# Stepwise mutation of a minibinder against dephospho-CoA kinase

The target is the GTP-dependent dephospho-CoA kinase of a Candidatus Bathyarchaeota archaeon.

Target sequence: MFATVGDYVTQHIIEADIHPDIAVIDHRIMREDVEPLEFQREKIFVKNPPGSITIEAQEMLHKAITFNRKLGVVVEGEEDLLVLPLMAMMPTGSVIVYGQPREGMVVVTLTEERRRWAKNFMTMMEEKAN

Starting binder: MSKKEKLAFKAAVEYFKEGRPDNEDVAKRINIKLKEDTVIISVYDADTDEFLYSFEVPYSELQ

All structures and binding effects described here are computed, not measured.

## 1. K28H and I30Y

In the binder's first strand, Lys28 and Ile30 form backbone hydrogen bonds with target Val107 and Met105, respectively, and Ile30 packs against both. Together, K28H and I30Y are predicted to impair binding. No reliable pose emerges, perhaps because the rings disturb the strand pairing. The starting design remains the template.

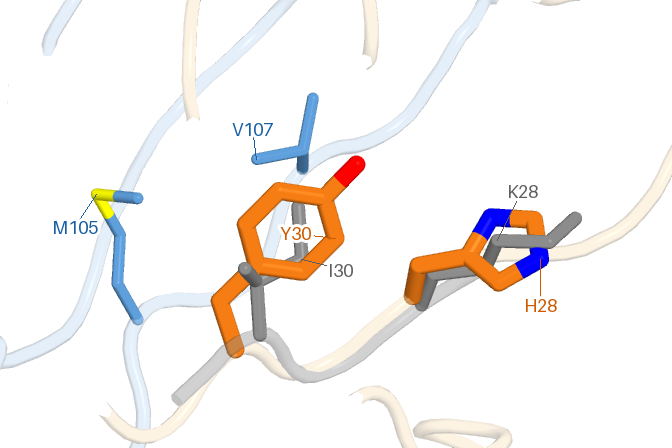
K28H and I30Y near target Met105 and Val107, with old side chains gray, new ones orange and target residues blue. Each close-up shows one of several predicted models, with close polar atoms joined by dashes; the text follows the consensus of the predictions, so the two can differ.

## 2. F9L and V26D

Binder Phe9, in the first helix, contacts target His12, Ile13, Pro101 and Met105, while loop residue Val26 grazes target Arg114. With F9L and V26D, computed binding goes up, and both are kept. Leu9 exchanges target Pro101 for Ala16. Asp26 gains a salt bridge to target Arg114 and a backbone hydrogen bond to Thr109, plausibly anchoring the loop, although either mutation could contribute.

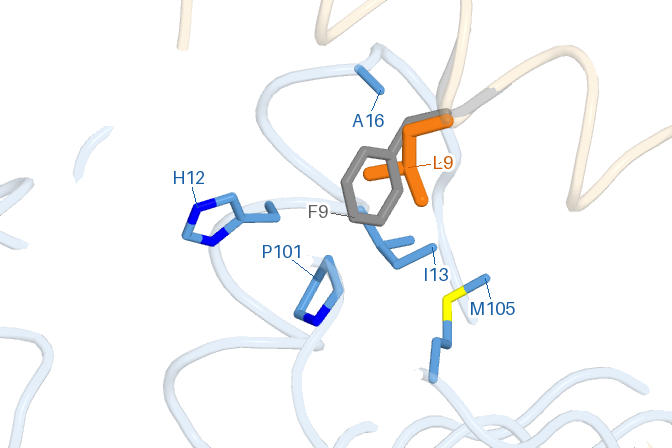
F9L beside target His12, Ile13, Ala16 and Met105.

## 3. L9E

L9E replaces the leucine lying against target His12, Ile13, Ala16 and Met105. The variant is inferior by the score and is dropped. Glu9 hydrogen-bonds to His12 but loses the other contacts, suggesting that this largely nonpolar patch suits a hydrocarbon better than a carboxylate.

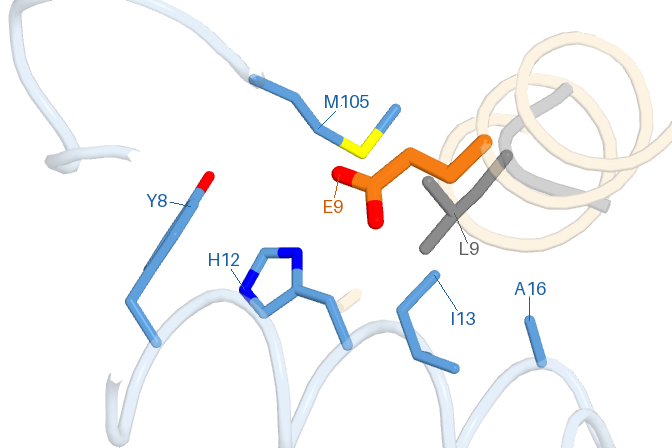
L9E beside target His12, Ile13, Ala16 and Met105.

## 4. D26E, A27G and N31W

Binder Asp26 engages target Thr109 and Arg114. In the strand, Ala27 brushes target Val107, Val108 and Arg114, and Asn31 brushes Glu103 and Gly104. The three mutations are predicted to destabilize the complex severely, leaving the template unchanged. Without a credible pose the cause is unclear, though glycine may loosen the strand.

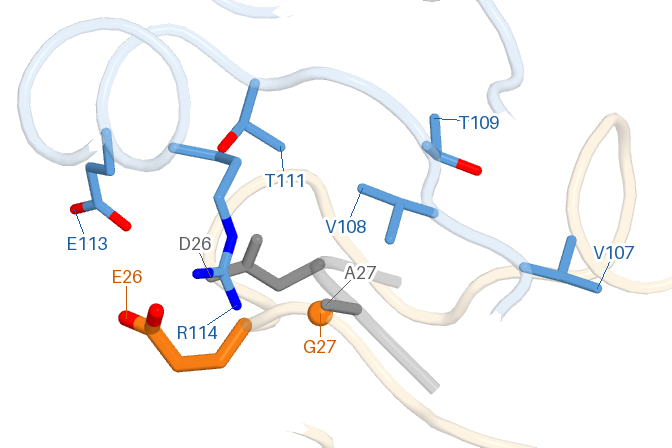
D26E and A27G near target Val108, Thr109 and Arg114.

## 5. V13I and A27I

These mutations enlarge helix residue Val13, which touches target Ile18, and strand residue Ala27, which has only marginal contacts. Computed binding falls sharply, and the pair is discarded. The binder cannot be placed with confidence, so no contacts explain the loss.

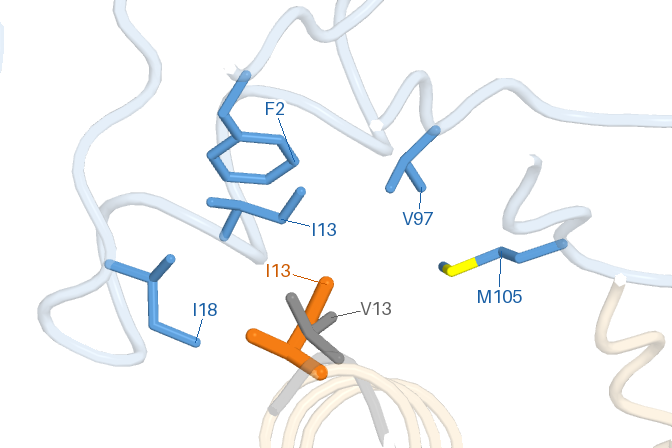
V13I among target Phe2, Ile13, Ile18 and Met105.

## 6. D25T and A27I

Binder loop residue Asp25 has no persistent target contact, and Ala27 only skims the surface. D25T with A27I is predicted to be beneficial and gives the new template. Thr25 stays unengaged, whereas Ile27 packs against target Val106, Val108 and Arg114, probably filling space that alanine leaves empty. Isoleucine therefore fits here, at least in this background.

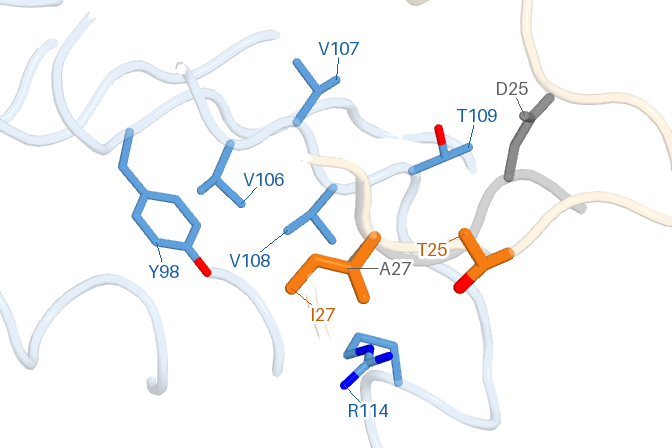
A27I and D25T near target Val106, Val108 and Arg114.

## 7. L9E, I30L and A46L

Binder Leu9 covers the patch around target Ile13, Ile30 pairs with target Met105, and loop residue Ala46 grazes target Val106. The triple mutant is predicted to be strongly deleterious and is set aside. It yields no dependable pose. L9E, already unfavorable alone, probably contributes.

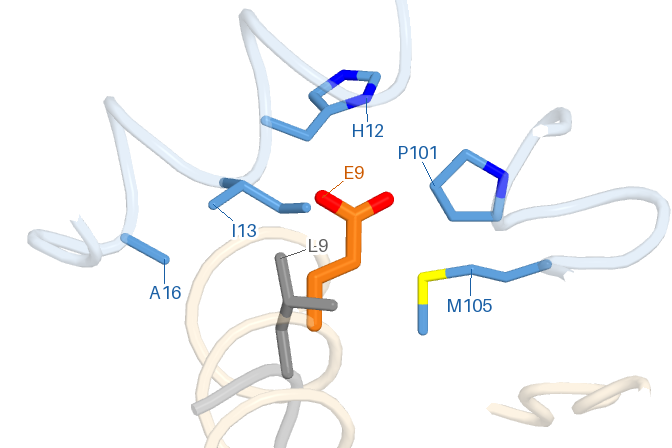
L9E near target His12, Ile13 and Met105.

## 8. K28Y

Binder Lys28 meets target Val107 only through a backbone hydrogen bond. K28Y is predicted to improve binding and is retained. Tyr28 keeps that bond and lays its ring against target Val107 and Thr109, apparently reinforcing the strand pairing with side-chain packing.

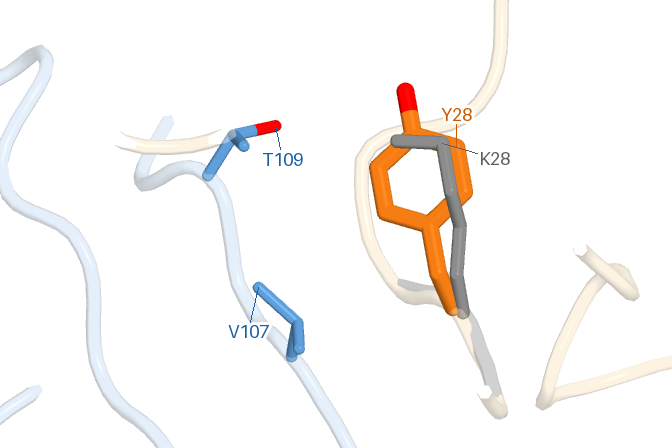
K28Y beside target Val107 and Thr109.

## 9. D26E

D26E lengthens the aspartate that hydrogen-bonds to target Thr109 and Thr111 and forms a salt bridge with Arg114. Computed binding goes down steeply, so aspartate stays. Glu26 preserves these interactions but brings its charge close to target Glu113, and binder Ile27 loses target Val106. Repulsion between the two acids is a likely cause.

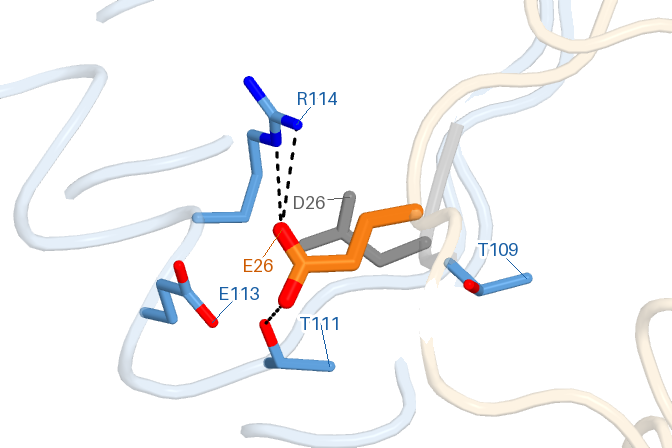
D26E among target Thr109, Thr111, Glu113 and Arg114.

## 10. K6Y, F16L and D47N

In the binder helix, Lys6 rests on target Glu15 and Ala16, and Phe16 on target Val107. Loop residue Asp47 forms a salt bridge with target Arg114. The variant is far inferior by the score and is not kept. Tyr6 and Leu16 retain their partners, but Asn47 offers only a neutral hydrogen bond, and binder Met1 loses its backbone bond to Glu15. Either loss may matter.

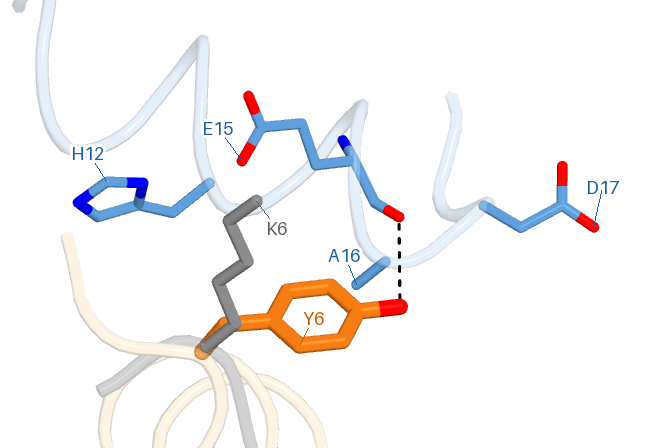
K6Y near target Glu15 and Ala16, with the old binder superposed on the new pose.

## 11. K10R

Binder helix residue Lys10 leans on target Ile18. K10R is predicted to be neutral, and the template stands. Arg10 keeps this contact and adds a hydrogen bond to the backbone of target Ala16, which seems to be worth little.

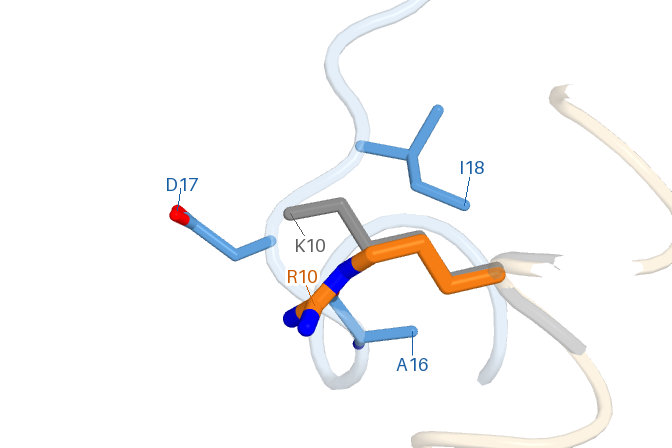
K10R beside target Ala16, Asp17 and Ile18.

## 12. K10R, K17I and S54A

Along the binder helix, Lys10 touches target Ile18 and Lys17 touches target Phe2. Ser54, in the third strand, has no lasting contact. The combination is predicted to stabilize the complex and is carried forward. Arg10 still contacts Ile18, Ala54 remains unengaged, and Ile17 reaches target Val95 as well as Phe2. Since K10R alone is neutral, nonpolar packing by Ile17 is a plausible but unproven explanation.

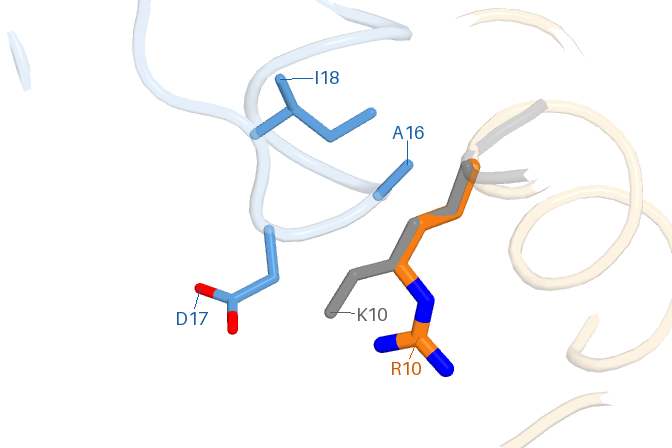
K10R near target Ala16, Asp17 and Ile18.

## 13. V13I, D26G and D47I

Binder Val13 sits among target Phe2, Ile13, Ile18 and Met105, while Asp26 and Asp47 both pair with target Arg114. These mutations are predicted to impair binding, and none is kept. The new isoleucine at position 13 also reaches target Val97, but both salt bridges disappear, as does the hydrogen bond to target Thr111. The polar losses probably outweigh the added packing.

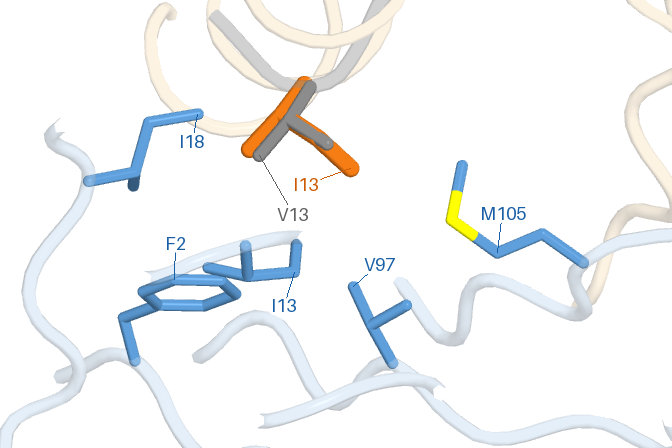
V13I among target Phe2, Ile18, Val97 and Met105.

## 14. M1N and F16L

The binder's terminal Met1 contacts target His12, Glu15 and Ala16, with a backbone hydrogen bond to Glu15. Binder Phe16 covers target Val107. Computed binding drops markedly with M1N and F16L, which are rejected. Asn1 disengages, and although Leu16 still touches Val107, binder Tyr28 no longer does. Packing thus appears to weaken at two separate sites.

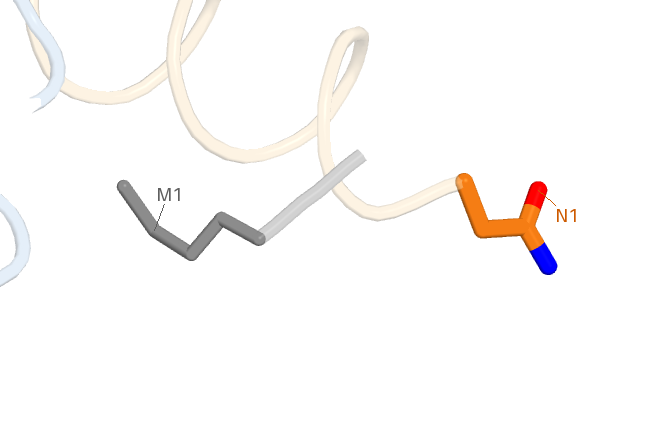
M1N, with the old binder superposed on the new pose and no target residue close enough to draw.

## 15. I30Q

Binder Ile30 meets target Met105 through both backbone and side chain. I30Q is predicted to be deleterious, so isoleucine stays. Gln30 preserves the backbone bond but shifts its packing to target Val107, which binder Tyr28 now stops packing against. A polar amide probably covers this nonpolar surface less well.

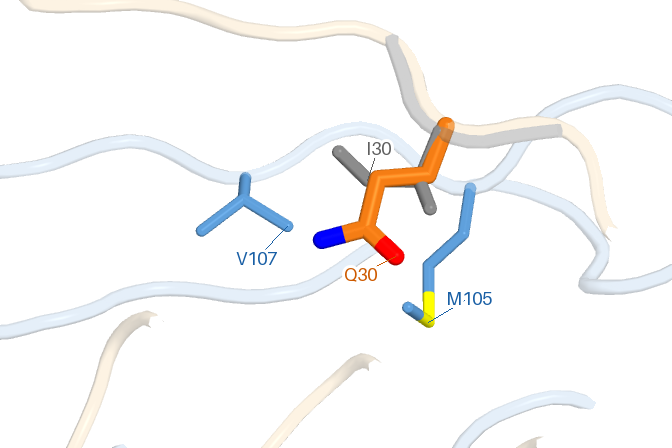
I30Q beside target Met105 and Val107.

## 16. E14M and P21A

Neither binder Glu14, in the helix, nor Pro21, in the following loop, contacts the target consistently. The E14M and P21A variant is superior by the score and becomes the template. Met14 packs against target Ile18, plausibly extending the hydrophobic face of the helix. Ala21 makes no steady contact but could act indirectly.

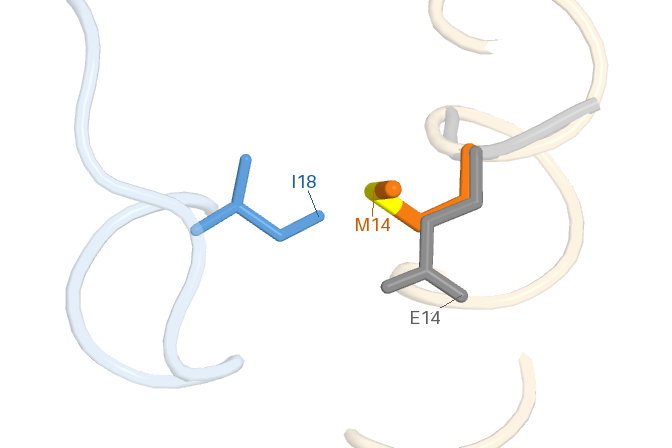
E14M beside target Ile18.

## 17. R10K, D26V and Y28E

In this template, Arg10 touches target Ile18 and hydrogen-bonds to the backbone of target Ala16 and Asp17. Binder Asp26 engages target Thr109, Thr111 and Arg114, and Tyr28 covers Val107 and Thr109. The mutations are predicted to destabilize the complex greatly and are discarded. Lys10 and Glu28 form salt bridges with target Asp17 and Arg114, respectively, while Val26 makes only a backbone bond to Arg114. The new charge pairs apparently cannot replace the aspartate network and ring packing.

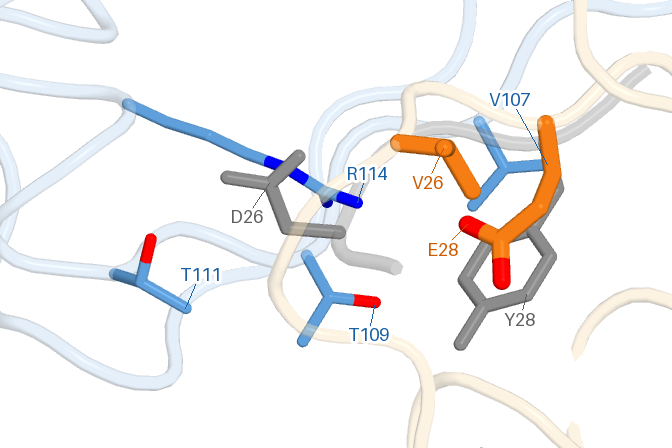
Y28E and D26V near target Val107, Thr109, Thr111 and Arg114.

## 18. K6L and I17F

Binder helix residues Lys6 and Ile17 contact target Glu15 and Phe2, respectively. K6L with I17F is predicted to impair binding severely, and the template is unchanged. Both contacts persist and Phe17 adds target Val95, but binder Met1 loses Glu15 and Leu9 loses target Ala16. The helix may have shifted.

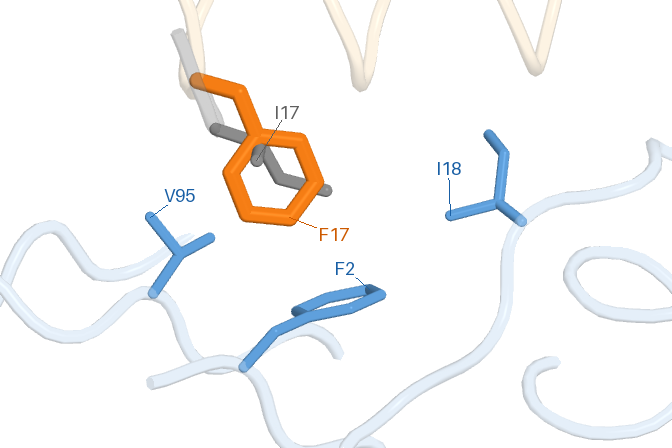
I17F near target Phe2, Ile18 and Val95.

## 19. F16A and I27V

These mutations shrink binder Phe16, on target Val107, and Ile27, on target Val106, Val108 and Arg114. The pair is far inferior by the score and is dropped. Ala16 of the binder still touches Val107, but Val27 no longer reaches Val106, and binder Met14 leaves target Ile18. The smaller side chains probably underfill the interface.

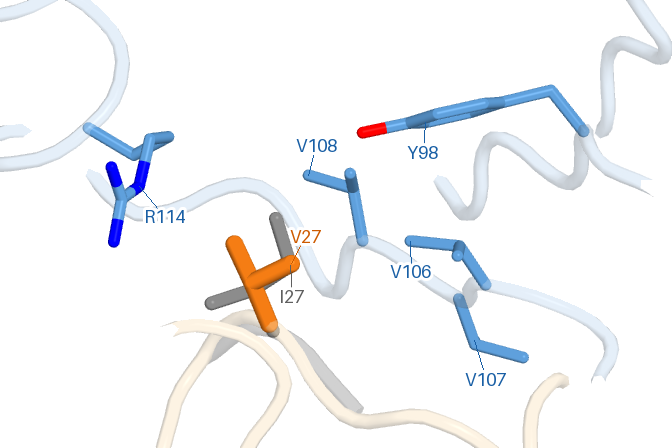
I27V beside target Val106, Val108 and Arg114.

## Final design and target preferences

The best design comes from step 16 and carries F9L, K10R, E14M, K17I, P21A, D25T, V26D, A27I, K28Y and S54A. Its interface is modelled with confidence, and its predicted binding far exceeds that of the starting design.

Final binder: MSKKEKLALRAAVMYFIEGRADNETDIYRINIKLKEDTVIISVYDADTDEFLYAFEVPYSELQ

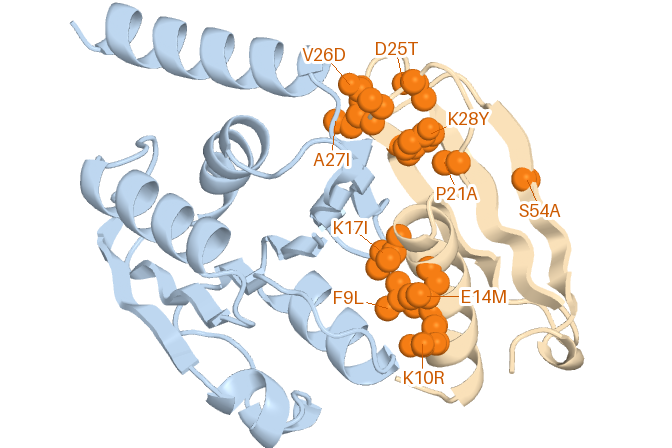
The final complex, with the target pale blue, the binder pale orange and mutated side chains as orange spheres.

The predictions favor a nonpolar helix face, with binder Leu9, Val13, Met14, Phe16 and Ile17 covering target Phe2, Ile13, Ile18, Met105 and Val107. Binder Met1 holds the end near target Glu15, and position 10 accepts lysine or arginine. Alongside, they favor a strand paired with target Met105 and Val107, carrying isoleucines at 27 and 30 and tyrosine at 28. Target Arg114 is best served by aspartates at binder positions 26 and 47.

The clearest things to avoid, from single mutations, are glutamate at binder position 9, glutamine at 30 and the longer acid at 26, which approaches target Glu113. Combined mutations also argue, less directly, against shrinking binder Phe16 or Ile27, replacing Met1 or Lys6, or giving up the aspartate salt bridges.